# Reshaping a minibinder against an ASCH domain protein

The surface covered by the binder in this study combined helices, strand segments and loops, with hydrophobic side chains lying among polar and acidic ones. It belonged to an ASCH domain-containing protein from Alteromonadales.

Target sequence: MQPLNNQTEIALLISDFNKETDQAISSLPAWYFCDNEIDANDCAQLVLQKVKTATTSSLYWFEHNNEALPQVGDLNIFTNWQGKPLGIIETTDVTITPYNEITAAYAALEGEGDKSLAYWNKVHWAYYQRELADTPFQCNKTMPLVCERFKLIFTAAHPLQTRATNEK

Starting minibinder, 70 residues: MLTDEEFERLLELFRQGPPGFRVSMADVFRELRSIRGIITAEEFSEALAAFRERLAREHPELAERFAAKR

Here is the predicted structure of the unmutated complex.
Amino acid sequence: MQPLNNQTEIALLISDFNKETDQAISSLPAWYFCDNEIDANDCAQLVLQKVKTATTSSLYWFEHNNEALPQVGDLNIFTNWQGKPLGIIETTDVTITPYNEITAAYAALEGEGDKSLAYWNKVHWAYYQRELADTPFQCNKTMPLVCERFKLIFTAAHPLQTRATNEK
Amino acid sequence: MLTDEEFERLLELFRQGPPGFRVSMADVFRELRSIRGIITAEEFSEALAAFRERLAREHPELAERFAAKR
Repeated sequence: MQPLNNQTEIALLISDFNKETDQAISSLPAWYFCDNEIDANDCAQLVLQKVKTATTSSLYWFEHNNEALPQVGDLNIFTNWQGKPLGIIETTDVTITPYNEITAAYAALEGEGDKSLAYWNKVHWAYYQRELADTPFQCNKTMPLVCERFKLIFTAAHPLQTRATNEK
Repeated sequence: MLTDEEFERLLELFRQGPPGFRVSMADVFRELRSIRGIITAEEFSEALAAFRERLAREHPELAERFAAKR
């Protein structure tokens, strides 16, 4: 079986977004959350449910990969693990916070597990260890984290008639 | 924007350490945060860019100590 071309589905999502919002965007970055299929798909569902409204990568990751820091107003397509576009999120806040200063209120915005800080710490410590494993950087409790908040502003069209957002 | 005092504090990170020592963005962030308190990613990016520019201009030999070059 040949999978659908994700670039075609991405182009359709952008075209639908442009029509709904009277914009002329030609391309948007597309990516999935986390580093494995189960977590990526779970996180995507949490975003679609508006339960997950934040994501947090280490500053070391941006430095190692020579990636620009996210900025307020950035639009991104998020996908499932297979790269199928599911919606568009808009970055609403970006703060850099040391790991040991992450609050329970912030951790709850990531929406994972029971939304507790304890669950967040367990999952994210393990994640950063994997993220940094092939880099010269080491996990530590004061490492700066790029704390990105976002809102879901558009969902991919499908037979159940997902409509454009009217609130930001 | 980067004040002269802030520049000198950050510059000190680059003057110290053994041969081959590299200064990371995290090192710069920690020092800047100790001066300014909580900062946004945009404020950090602007300060870092200003610091890199001035460091390269005034102390090119120390600019080589940045960990990220690409």

All structures and effects on binding were computed from a model of the interface, and none was measured. Each mutant was built on the best design so far, called the current lead, and compared with it.

## Binder helices 2 and 3

A26M, in the binder's second helix, ranked worse than the starting design. Methionine added a long, flexible side chain, but neither design could be placed reliably on the target, so contacts offered no explanation.

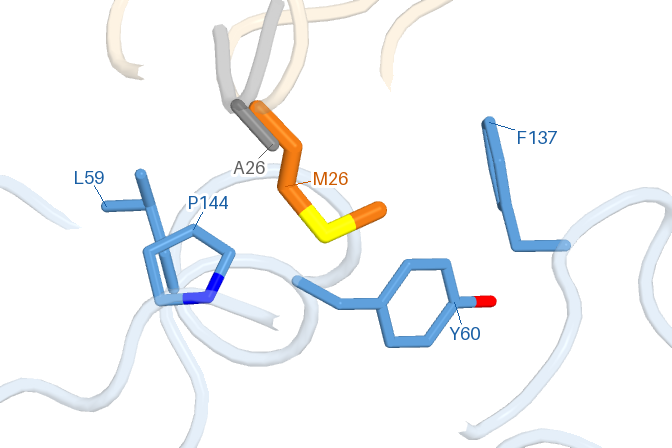
A26M with target L59, Y60, F137 and P144, showing the old side chain in gray, the new one in orange and target residues in blue. Here and below, any dashes link polar atoms that lie close in one sampled model; some don't hold up in repeat predictions, and the text doesn't count them.

F29L, in the same helix, underperformed in silico. An aromatic ring gave way to a smaller aliphatic group, and the binder's placement remained uncertain.

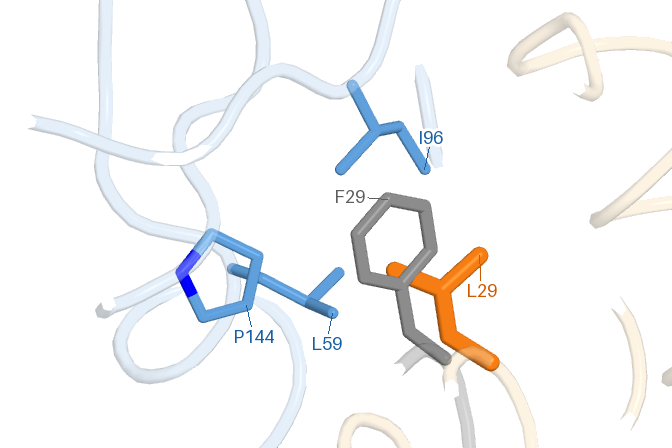
F29L with target L59, I96 and P144.

E42R, in helix 3, was predicted to be advantageous and became the current lead. The binder now adopted a defined pose, with its R42 hydrogen-bonded to target Q71. Either arginine's reach or the reversal of charge may have helped.

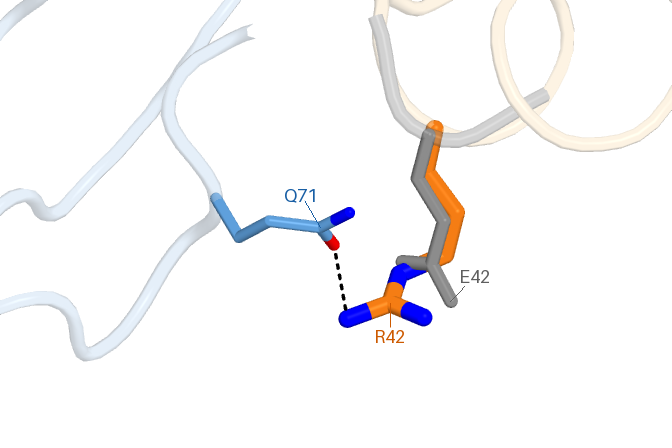
E42R beside target Q71.

## Binder loops near target E63 and N66

S24H/R70H ranked far better, and both changes were carried forward. Binder S24 had only grazed target Y60, E63 and F137, whereas H24 hydrogen-bonded to E63 and rested against both E63 and F137. Histidine's polar, aromatic ring suits such mixed surroundings. At the binder's C terminus, R70 had made a backbone hydrogen bond to target N66, while H70 both hydrogen-bonded to that residue and lay against it.

Elsewhere, binder I39 gained a backbone-to-backbone hydrogen bond with target I96, and binder A41 settled against target L69. Neither change was tested alone, so the credit could not be divided.

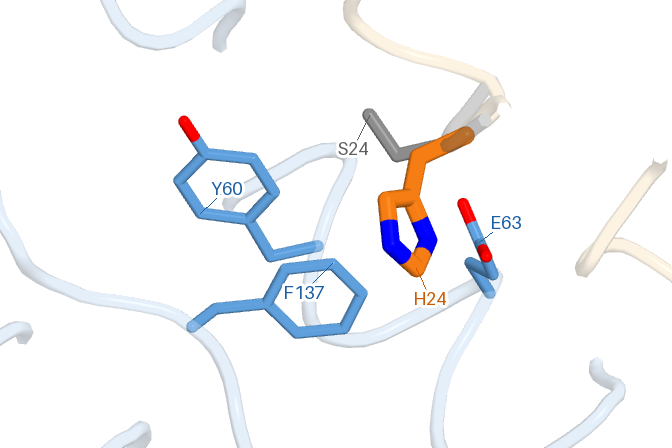
S24H with target Y60, E63 and F137.

## The target strand at V94 and I96

A41V, in helix 3, gave weaker predicted binding. Binder A41 had nestled against target L69 and V94, pairing its backbone with that of V94. Valine additionally reached target I96, but the backbone bond to V94 vanished, as did the one between binder I39 and target I96. The branched side chain probably held the backbones apart.

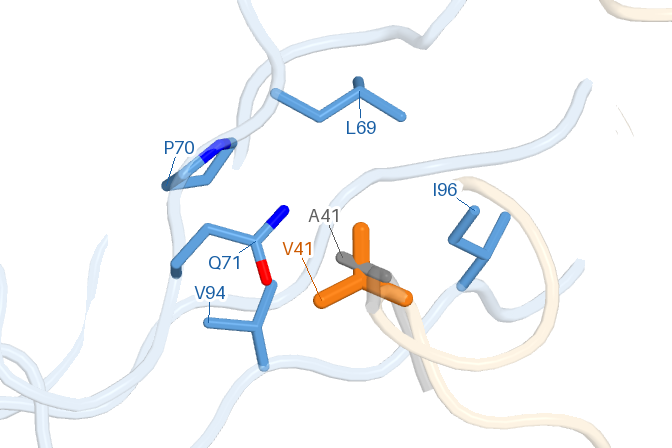
A41V with target L69, P70, Q71, V94 and I96.

A26T/A41V was predicted to be severely damaging. Binder A26 had fitted against target Y60 and P144, and binder A41 against the strand, but this mutant had no dependable placement. Since A41V alone had cost less, the threonine probably added to the harm.

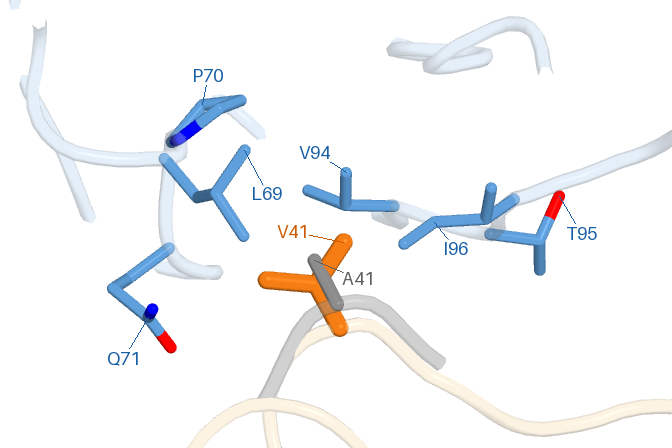
The A41V change of A26T/A41V, with target L69, P70, Q71 and V94 to I96.

## The target's glutamates and hydrophobic patch

A68R, in the binder's tail, ranked far worse. Alanine had lain against target E63, but arginine found no lasting partner despite its complementary charge. A new contact between binder F29 and target L59 did not compensate. A close fit may have mattered more here than charge.

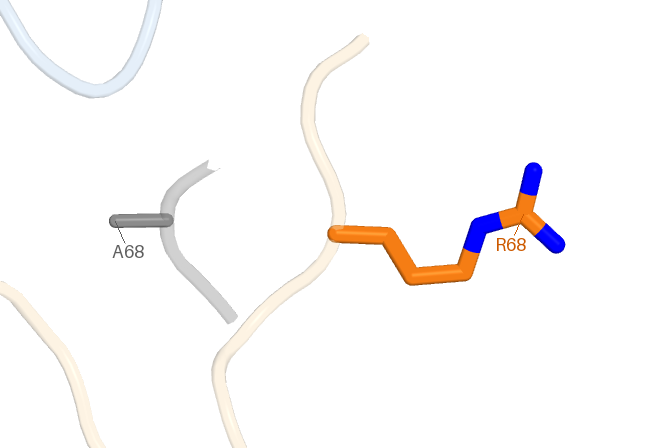
A68R, with the old binder laid onto the new pose and no target residue near enough to draw.

R33E/F44I underperformed badly in silico, leaving the pose uncertain. In helix 2, binder R33 had leaned on target P98 and formed a salt bridge with target E101, which a glutamate would be expected to repel. In helix 3, binder F44 had covered target L59, L69 and I96, a span that isoleucine might not fill. Either change, or both, could have been responsible.

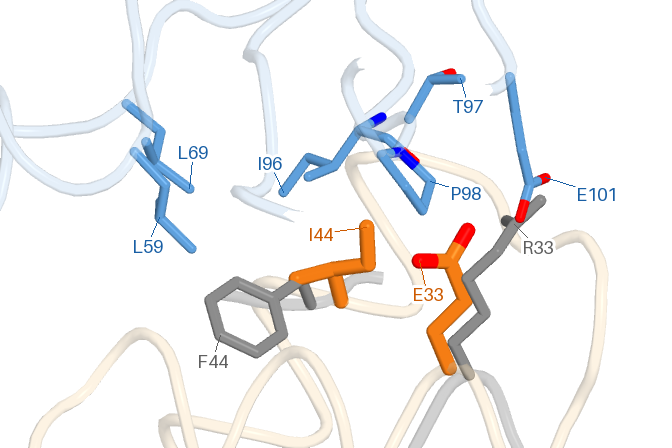
R33E/F44I laid onto the earlier design's pose, with target L59, L69, I96, T97, P98 and E101.

With F29I, predicted binding was much weaker. The binder's phenylalanine had bridged target I96, P98 and P144, and without it no reliable pose emerged. Together with F29L, this suggested that the site needed the ring's broad face as well as its hydrophobicity.

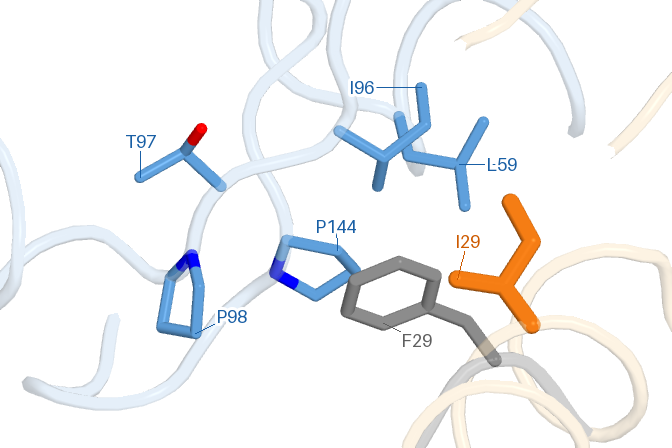
F29I with target L59, I96, T97, P98 and P144.

## Target loop residues Q71 and N66

R42E, which restored the binder's original residue, ranked worse. Neither side chain held a steady contact with the target in this comparison, so direct contacts did not explain the preference. Longer-range electrostatics was one possibility.

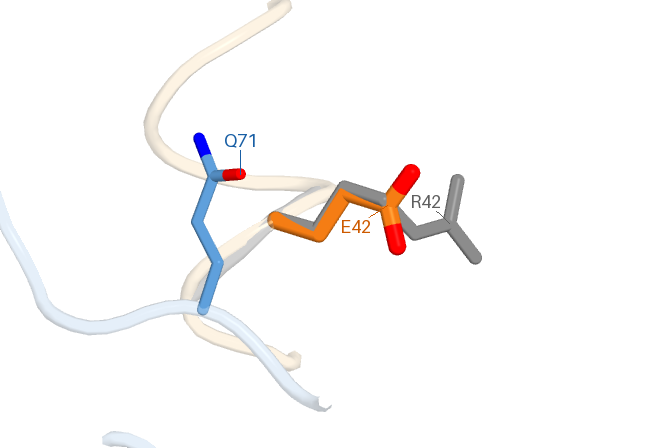
R42E beside target Q71.

H70E outperformed the current lead in silico and was kept alongside S24H and E42R. Binder H70 had touched and hydrogen-bonded to target N66, which glutamate merely brushed. The contacts did not account for the gain, but the histidine's bond appeared dispensable.

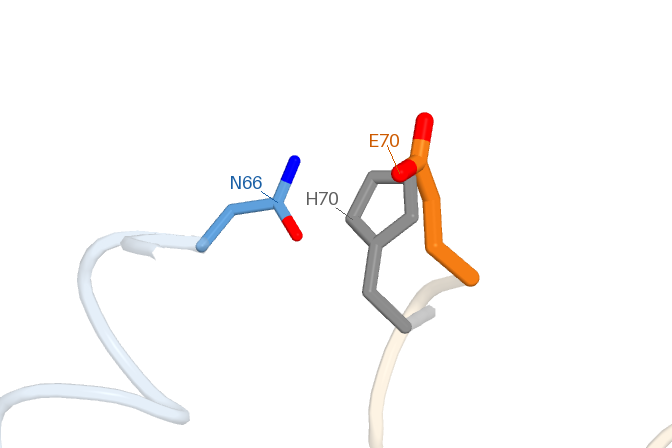
H70E beside target N66.

## Helices 2 and 3 near target P144 and Q71

R30Q, in helix 2, was predicted to be very harmful. Binder R30 had skimmed target Y60, N140, T142, M143 and P144, while glutamine kept only faint contact with T142 and P144. Such light contacts hardly explained so large a loss, although arginine's length or charge may have contributed.

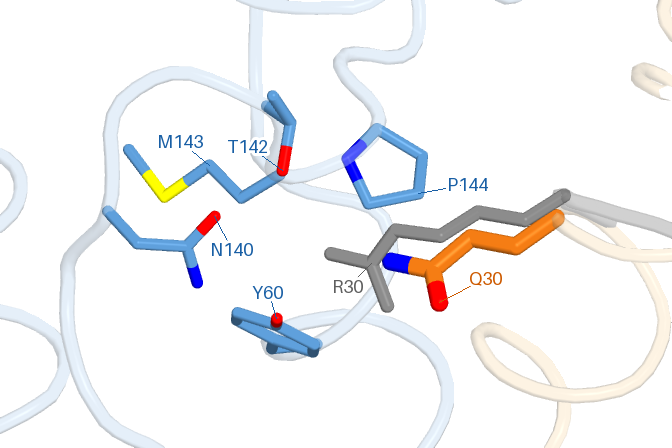
R30Q with target Y60, N140, T142, M143 and P144.

R42S weakened predicted binding. In the current lead, binder R42 just reached target Q71, whereas the short, neutral serine had no consistent partner.

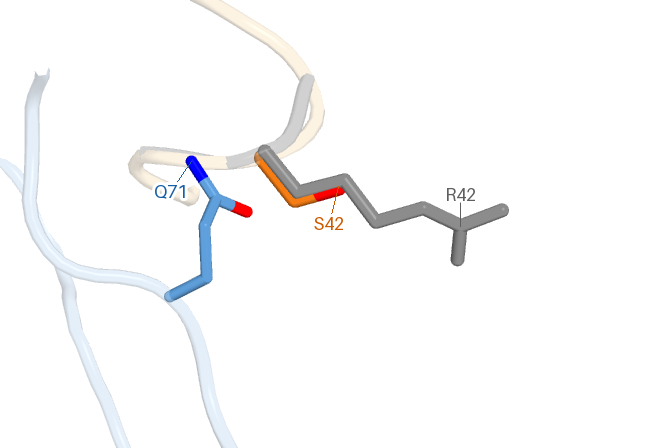
R42S beside target Q71.

A26P/K69D ranked far below the current lead. Proline kept alanine's contacts with target Y60 and P144 and added target L59, while aspartate in the tail lost lysine's slight touch on target N66. Binder F29 lost target P98, binder A41 traded target L69 for I96, and binder I39 lost its backbone bond to the strand. Proline lacks a backbone amide hydrogen and may have disturbed helix 2, but its effect could not be separated from the charge reversal.

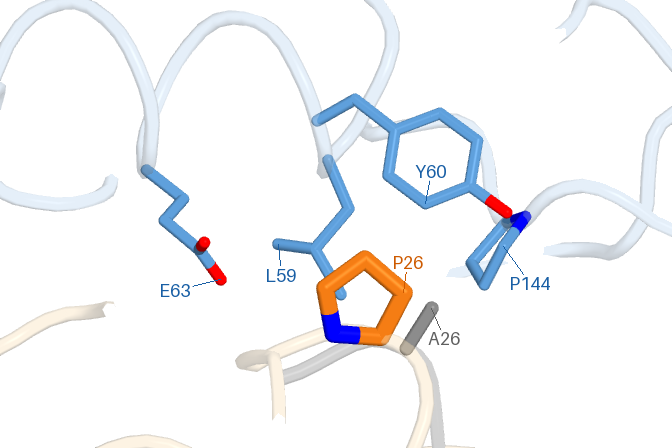
A26P with target L59, Y60, E63 and P144.

R42Q was predicted to be damaging. Glutamine, though long and polar, did not retain arginine's glancing contact with target Q71. With glutamate and serine also ranking below arginine, positive charge seemed a plausible reason, though the contacts could not establish it.

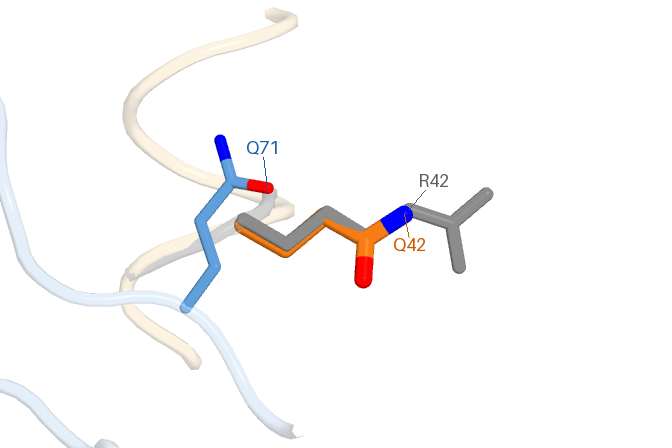
R42Q beside target Q71.

A26L underperformed by a wide margin in silico. Alanine had sat against target Y60 and P144, whereas leucine met target L59, Y60 and F137, and the binder shifted. Binder H24, F29 and A41 lost their contacts with target F137, P98 and L69, respectively. As with the other replacements of A26, a likely reading was that there was little room beyond a methyl group.

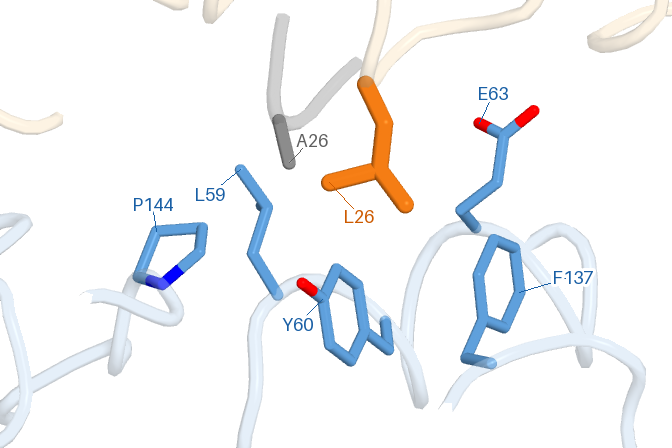
A26L with target L59, Y60, E63, F137 and P144.

## Target E101 and the binder's tail

R33K/E70S was predicted to be tolerated, ranking about level with the current lead, which stayed in place. Lysine preserved arginine's contact with target P98 and its salt bridge to target E101, and serine grazed target N66 as glutamate had. This suggested that either basic residue could serve at binder position 33, although offsetting effects could not be excluded.

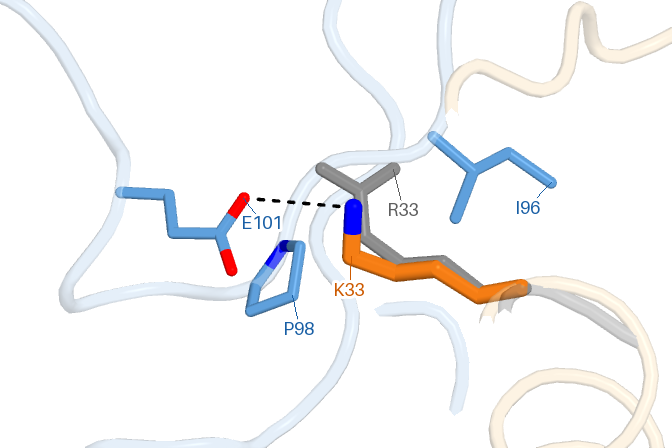
R33K with target I96, P98 and E101.

## The whole interface

The best design was S24H/E42R/R70E, with position 70 having passed through histidine. It ranked far better than the starting design, and its interface was predicted with confidence.

Final sequence: MLTDEEFERLLELFRQGPPGFRVHMADVFRELRSIRGIITAREFSEALAAFRERLAREHPELAERFAAKE

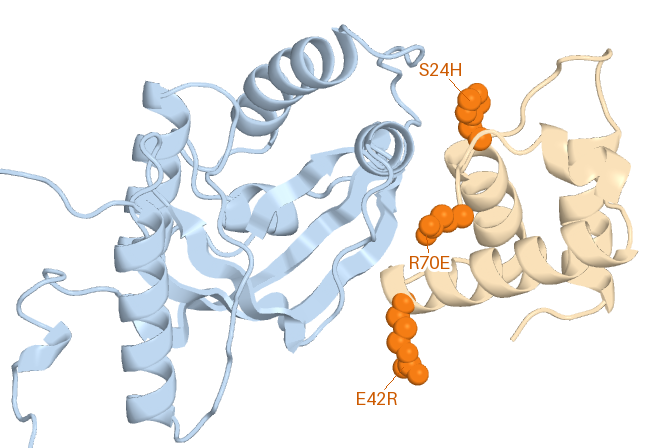
The final complex, with the target in pale blue, the binder in pale orange and side chains that differ from the start as orange spheres.

Against this target, the predictions favored aromatic rings over the hydrophobic surface: binder F29 on target I96, P98 and P144 and, less certainly, binder F44 on target L59, L69 and I96. They favored alanine at binder positions 26, 41 and 68, along with backbone hydrogen bonds from binder I39 and A41 to the target strand. Target E63 was engaged by binder H24, introduced as part of a pair, and by the untested binder M25, which also lay against target L59.

Among the binder's charged residues, the predictions favored a basic side chain at 33, facing target E101, and arginine at 30 and 42 despite their sparse contacts. Position 70 was more permissive, with glutamate preferred to histidine. The changes to avoid were enlarging the close-fitting alanines, trading the rings for aliphatic side chains, and removing positive charge from 30, 42 and probably 33.